A helical surface crowded with charged and polar side chains poses a chemical problem: water already solvates it well, so a binder must repay the cost of displacing that water. The target here, prefoldin subunit beta from the DPANN group, offers such a site, with methionines and leucines set among glutamates, glutamines and lysines.

Target sequence: MSEKLAQLQMIEQNLQQLLSQKQQFNGIMVEIDSALEELGKTEDAYKIVGNVMVKVSKPELSKELGEKKERTEIRIKSIEKQEDKLKEKAEALRAEVMEDMNKKEQKKK

Starting nanobody (VHH) sequence: QVQLQESGGGLVQAGGSLRLSCAVSGILVRNNAMYWYRQAPGKQRELVAIINPRGNTDYADSAKGRFTISRDNTKNTVYLQMDNLKPEDTAVYYCNAVRRKVRYWGQGTQVTVSS

The predicted pose of the binder on its target:
Amino acid sequence: MSEKLAQLQMIEQNLQQLLSQKQQFNGIMVEIDSALEELGKTEDAYKIVGNVMVKVSKPELSKELGEKKERTEIRIKSIEKQEDKLKEKAEALRAEVMEDMNKKEQKKK
Amino acid sequence: QVQLQESGGGLVQAGGSLRLSCAVSGILVRNNAMYWYRQAPGKQRELVAIINPRGNTDYADSAKGRFTISRDNTKNTVYLQMDNLKPEDTAVYYCNAVRRKVRYWGQGTQVTVSS
Repeated sequence: MSEKLAQLQMIEQNLQQLLSQKQQFNGIMVEIDSALEELGKTEDAYKIVGNVMVKVSKPELSKELGEKKERTEIRIKSIEKQEDKLKEKAEALRAEVMEDMNKKEQKKK
Repeated sequence: QVQLQESGGGLVQAGGSLRLSCAVSGILVRNNAMYWYRQAPGKQRELVAIINPRGNTDYADSAKGRFTISRDNTKNTVYLQMDNLKPEDTAVYYCNAVRRKVRYWGQGTQVTVSS
């Protein structure tokens, strides 16, 4: 086994972890968007604090959800940038592995 | 359209053998690097074997000496011969190709190795 093949395996595993994290944050985005939409349809707002439903200021909750949405979007964009970098590294490393495999004129023992 | 379809999985006793097949359409296996990956329950997908366009092969350490990747350019099919199977080889096995930065996967075939 070559060191480059082991590196490729690590990059592939890191990509799988990033995809999982992105899926988690996308789920959070769906929940926030749903909450903001429902909040726009009602005059009263509630949130759950320690298993208790508490009435809260609608404008304050809407602002809180909007800020959470913004932070979550930043996290998703950061993950996407990391994905792009790792995909480029994986592509380059695959090319090196293929070149090394072609240079091995010697047969295995 | 590029399509990859794995077959040949099943239940086998430890020490046994299986031969997986990957039928390929939309690209030629003779012109593209072809890969086998596997994913065990609760684990990340890992590379198992590579065959490049010239027919040279390479293997992950866990597969060396027990697994052999090969191809039939006439049938446009890639194979994974798995010998001396162990319970830790239990996984879904995926055929994979990468062409012009696009990764193509099959649906996977289940291999289960019992003790």

Every structure and outcome here is computed, with no affinity measurement behind it. Each variant is compared with the reference, the best design up to that point. Numbering is sequential along each chain and follows no antibody scheme. Substitutions always belong to the binder, whose variable loops are CDR1, CDR2 and CDR3.

## Variant 1

Q: The starting design has no reliable docking position, so its contacts are unknown. What does T57I+D58L+Y59N+K101R, with three substitutions in CDR2 and one in CDR3, achieve?

A: It is about level with the reference by the score and is not kept. Its placement is also uncertain, and the individual effects cannot be separated.

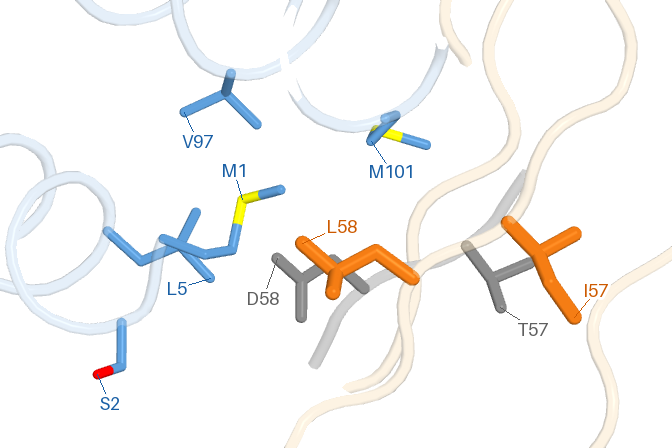
D58L and T57I are shown with old side chains in gray, new ones in orange, and target Met1, Ser2, Leu5, Val97 and Met101 in blue. Here and below, any dashes link polar atoms that lie close in one sampled model; the discussion ignores those that don't recur across predictions.

## Variant 2

Q: R54I trades a long, positive CDR2 side chain for a branched hydrocarbon. How does it fare?

A: The substitution is predicted to be damaging. Losing the charge may matter, but there is no dependable model of the complex to show why.

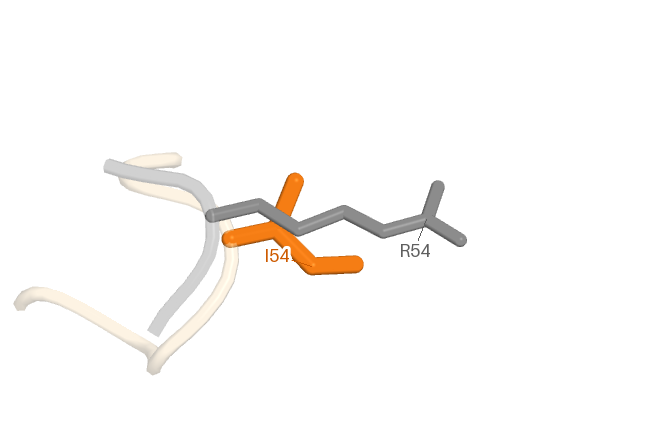
R54I is shown with the old binder laid onto the new pose and no target residue near enough to draw.

## Variant 3

Q: What if R54G removes that side chain altogether?

A: This variant is inferior by the score, and its placement is unresolved. Since isoleucine and glycine both fall short, the likelier cause is the loss of something arginine supplies.

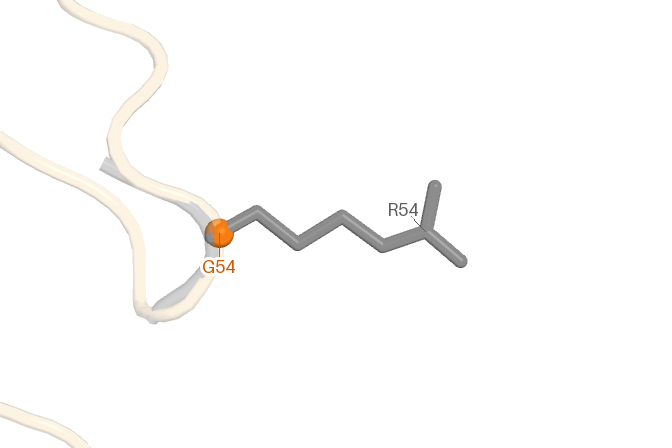
R54G is shown with the old binder superimposed on the new pose, with no target residue within drawing range.

## Variant 4

Q: R54K puts an amine in place of arginine's guanidinium group. What follows?

A: Lysine is predicted to be tolerated, and the reference stays. Together, the three replacements suggest a preference for a long, positive side chain at binder position 54, although no partner can be assigned.

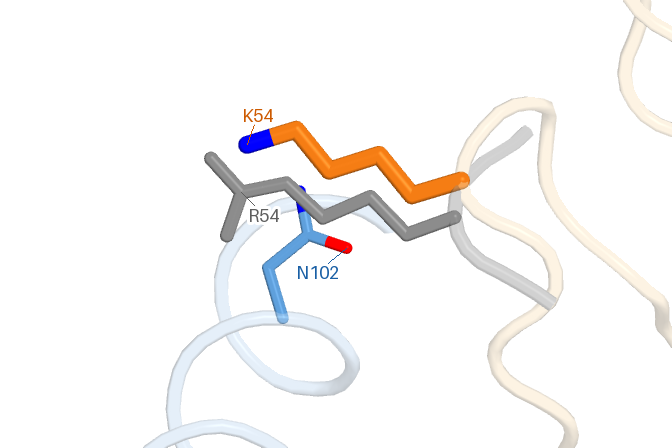
R54K is shown beside target Asn102.

## Variant 5

Q: Y35V exchanges a CDR1 aromatic ring, of unknown contacts, for a small branched group. What is the effect?

A: By the score, valine is inferior. The ring may supply useful surface or support the binder's fold, but the uncertain docking leaves this open.

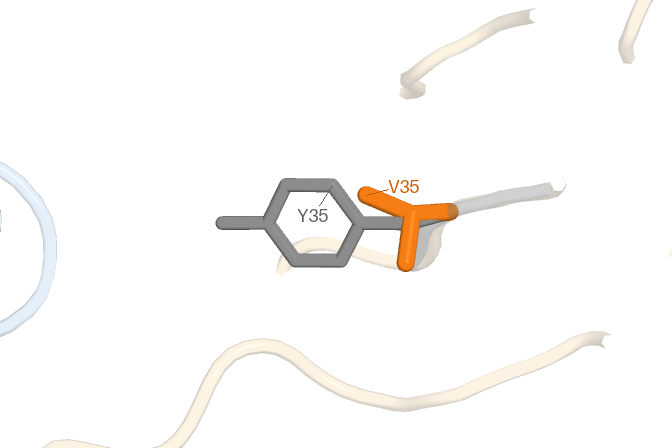
Y35V is shown with the old binder overlaid on the new pose and no target residue close enough to appear.

## Variant 6

Q: Nearby in CDR1, A33L enlarges a methyl group into a longer hydrophobic side chain. How does that compare?

A: Leucine is predicted to be damaging. Space may be limited here, though no trustworthy contacts confirm it.

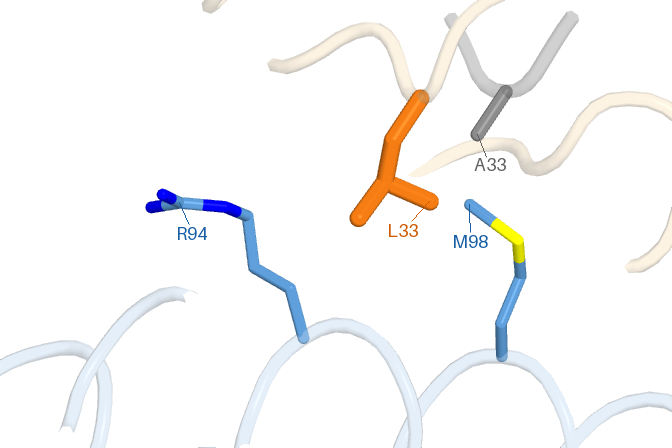
A33L is shown with target Arg94 and Met98.

## Variant 7

Q: N56L replaces a CDR2 amide, also without assigned contacts, with a hydrocarbon of similar size. Does it matter?

A: The variant is comparable by the score and is not adopted. Its docking remains unsettled, but the amide appears dispensable in this background.

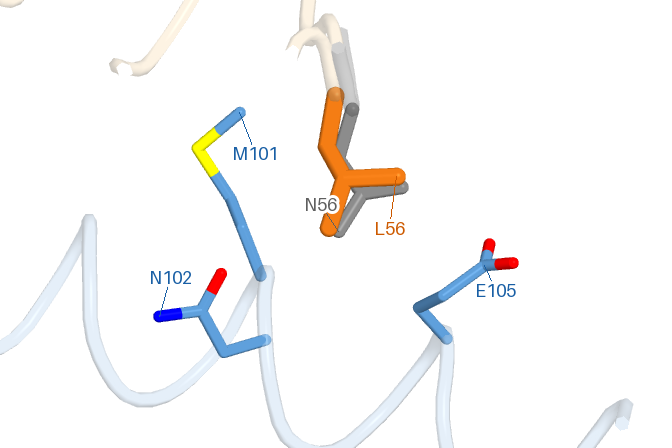
N56L is shown with target Met101, Asn102 and Glu105.

## Variant 8

Q: What does the shorter, beta-branched side chain of N56V do there?

A: Valine is predicted to be tolerated, again without a reliable placement. The position seems to accept different nonpolar shapes. The starting design remains the reference.

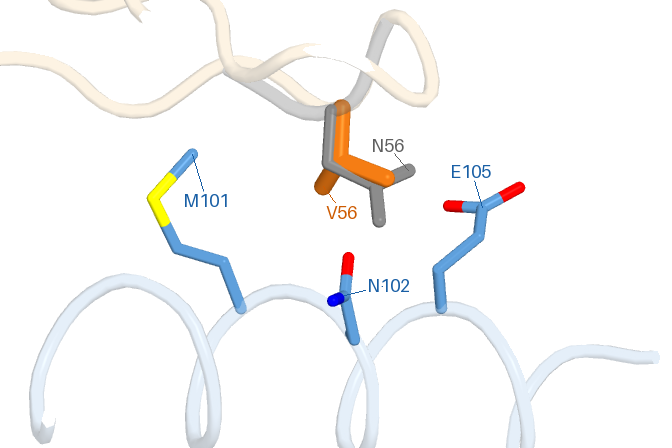
N56V is shown near target Met101, Asn102 and Glu105.

## Variant 9

Q: D58E lengthens an acidic CDR2 residue, whose partners are unknown, by one methylene. What results?

A: The variant is superior by the score and becomes the reference. The model now settles on a defined complex, in which binder Glu58 rests against target Met1 and Met101 and forms a salt bridge with target Lys104. The extra carbon plausibly lets the carboxylate reach the lysine while the side chain's nonpolar stem meets the methionines. Aspartate is shorter, and the leucine in variant 1 lacks the charge.

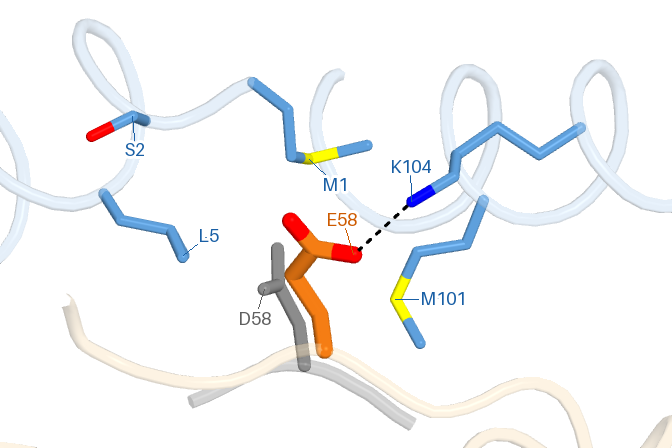
D58E is shown with target Met1, Ser2, Leu5, Met101 and Lys104.

## Variant 10

Q: N31D+N56V+K101R+R103Q alters all three loops. In CDR1, Asn31 has no lasting target contact. In CDR2, Asn56 lies against target Met101 and Glu105, hydrogen bonding to the former's backbone and to the latter. In CDR3, Lys101 touches target Glu91, while Arg103 forms a salt bridge with target Glu12 but sits near the positive target Arg94. How does the combination fare?

A: It is predicted to be advantageous, and all four substitutions enter the reference. Binder Arg101 lies along target Lys87, Glu88 and Glu91, with salt bridges to both glutamates. Binder Gln103 hydrogen bonds to target Glu12. Binder Val56 keeps the packing without the hydrogen bonds, and Asp31 stays unengaged.

Elsewhere, binder Asn52 gains contact with target Met98, and binder Val98 with target Arg94. The binder loses its Tyr37 hydrogen bond to target Glu12, its Ile50 contact with target Met98, and its Arg54 salt bridge to target Glu105.

Better charge pairing and less repulsion may outweigh these losses, but no single substitution can be credited. N56V alone and K101R within variant 1 bring no gain in the starting background.

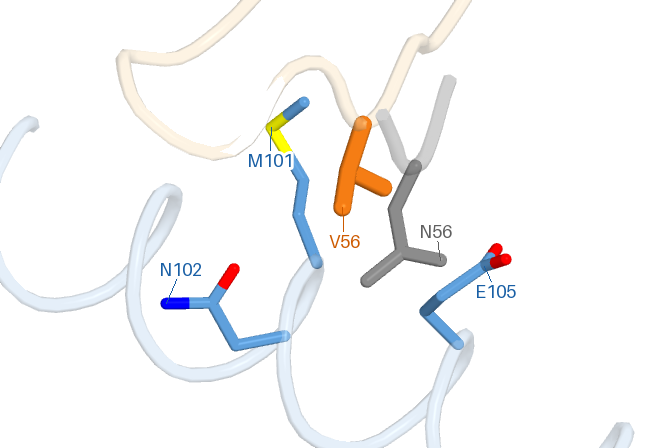
N56V is shown with target Met101, Asn102 and Glu105.

## Variant 11

Q: Binder Asn52 in CDR2 nestles against target Met98 and Met101 and hydrogen bonds to target Asn102. What does N52G do?

A: It is far inferior by the score. Glycine only grazes the methionines and loses the hydrogen bond, which probably explains the drop. A looser loop may add to it.

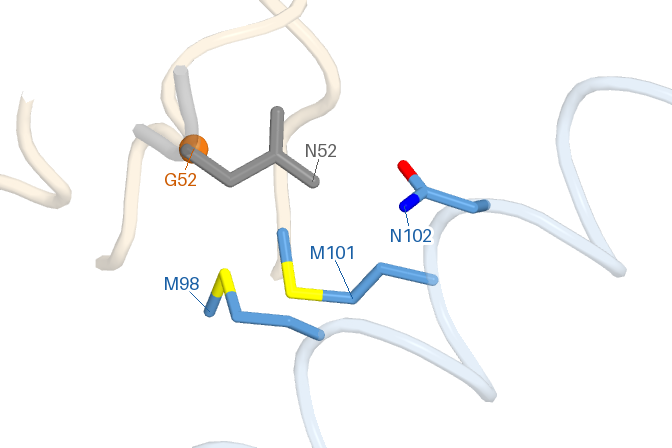
N52G is shown with target Met98, Met101 and Asn102.

## Variant 12

Q: Binder Arg101 contacts target Lys87 and pairs with target Glu88 and Glu91. How does R101N, a shorter, neutral replacement, compare?

A: The change is predicted to be damaging. Asparagine touches and hydrogen bonds to target Glu91, but both salt bridges disappear. This acidic patch seems to reward reach and positive charge.

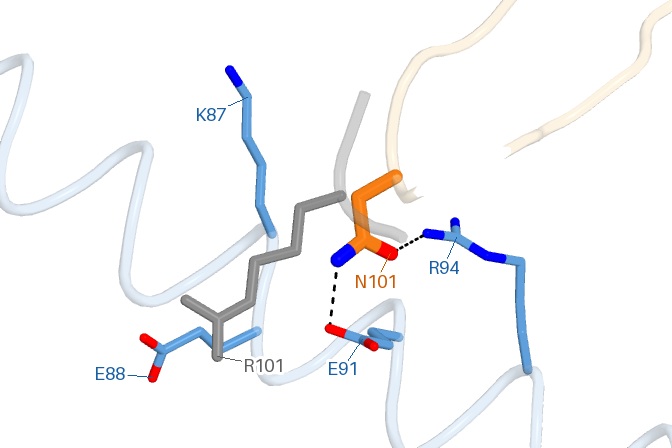
R101N is shown with target Lys87, Glu88, Glu91 and Arg94.

## Variant 13

Q: N52F places a phenyl ring where the binder's asparagine meets target Met98, Met101 and Asn102. What happens?

A: Phenylalanine is predicted to be severely damaging, and the binder can no longer be placed reliably. Aromatic rings often pair well with methionine, but this one may be too bulky, and it cannot replace the amide's hydrogen bond.

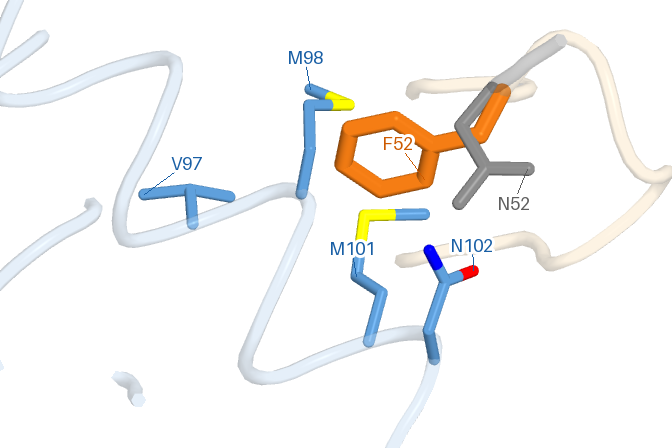
N52F is laid onto the earlier design's pose, with target Val97, Met98, Met101 and Asn102.

## Variant 14

Q: N52Y offers those same target residues a ring bearing a hydroxyl. How does it fare?

A: By the score, it is far inferior, and its docking is uncertain. Any hydrogen bond from tyrosine would lie much farther out than asparagine's. With glycine and both rings disfavored, the position appears to need a compact polar side chain.

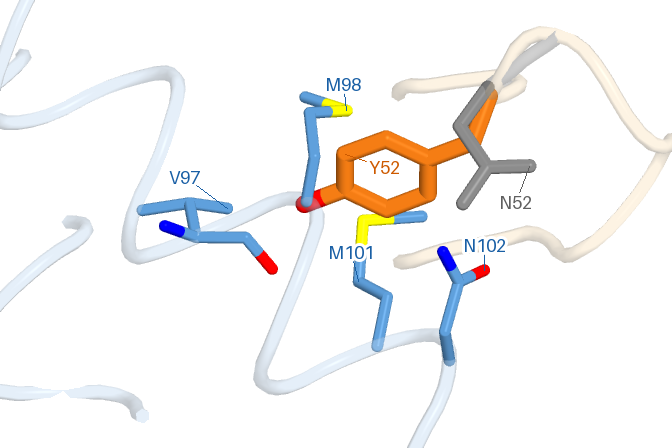
N52Y is superimposed on the earlier design's pose, with target Val97, Met98, Met101 and Asn102.

## Variant 15

Q: Binder Arg100 in CDR3 only brushes target Glu91 and Arg94. What is the effect of R100G?

A: Glycine is superior by the score and joins the reference. It makes the same marginal contacts, so these do not explain the gain. Greater backbone freedom or less positive charge near target Arg94 might contribute.

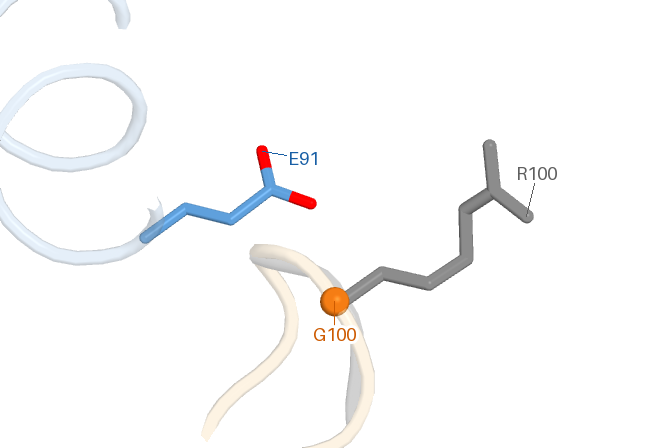
R100G is shown beside target Glu91.

## Variant 16

Q: Binder Asp31 has no persistent partner, and binder Val56 rests on target Met101 and Glu105. In CDR3, Gly100 skims target Glu91 and Arg94, and Gln103 hydrogen bonds to target Glu12. What does D31N+V56G+G100K+Q103D do?

A: The set is predicted to be strongly damaging and is not kept. Binder Asn31 and Lys100 make no consistent target contact, and Gly56 retains only a trace of valine's packing. Binder Asp103 loses the hydrogen bond and scarcely reaches target Arg94. In the binder's framework, Tyr37 and Glu46 lose contact with target Glu12 and Gln9 respectively, and Arg45 loses its backbone hydrogen bond to target Gln13.

Reduced packing and an acid placed near target Glu12 are plausible causes, but the four effects cannot be disentangled.

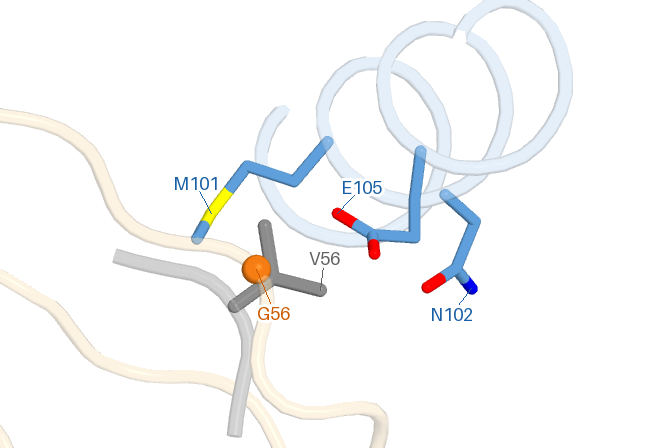
V56G is shown with target Met101, Asn102 and Glu105.

## The resulting design

The best design is variant 15, which carries N31D+N56V+D58E+R100G+K101R+R103Q. It is far superior to the start by the score, although its interface is predicted with only moderate confidence.

Final sequence: QVQLQESGGGLVQAGGSLRLSCAVSGILVRDNAMYWYRQAPGKQRELVAIINPRGVTEYADSAKGRFTISRDNTKNTVYLQMDNLKPEDTAVYYCNAVRGRVQYWGQGTQVTVSS

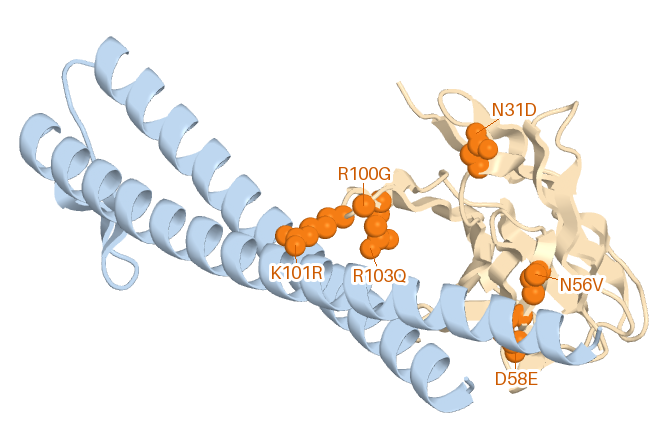
The final complex shows the target in pale blue, the binder in pale orange, and side chains that differ from the start as orange spheres.

## What this target wants

The predictions favor a binder that covers the target's methionines and matches the charges around them. Binder Ala33 and Tyr35 cover target Met98, while binder Ile50, Asn52, Val56 and Glu58 gather around target Met101. The framework also contributes, with binder Tyr37, Gln44 to Leu47, and Trp105 meeting the target helix that bears Leu5, Gln9, Glu12 and Gln13.

The clearest preferences in the binder are glutamate at 58 to reach target Lys104, a compact amide at 52 for target Asn102, and arginine at 101 for target Glu88 and Glu91. Glycine is favored over arginine at 100. A modest hydrophobic group at 56 and a neutral hydrogen-bonding group at 103 also fit, though their advantage is seen only in combinations.

The predictions argue against glycine or aromatic rings at binder position 52, asparagine at 101, and the combined substitutions of variant 16. On the less certain evidence of the starting background, they also favor keeping position 33 small, 35 aromatic and 54 positively charged.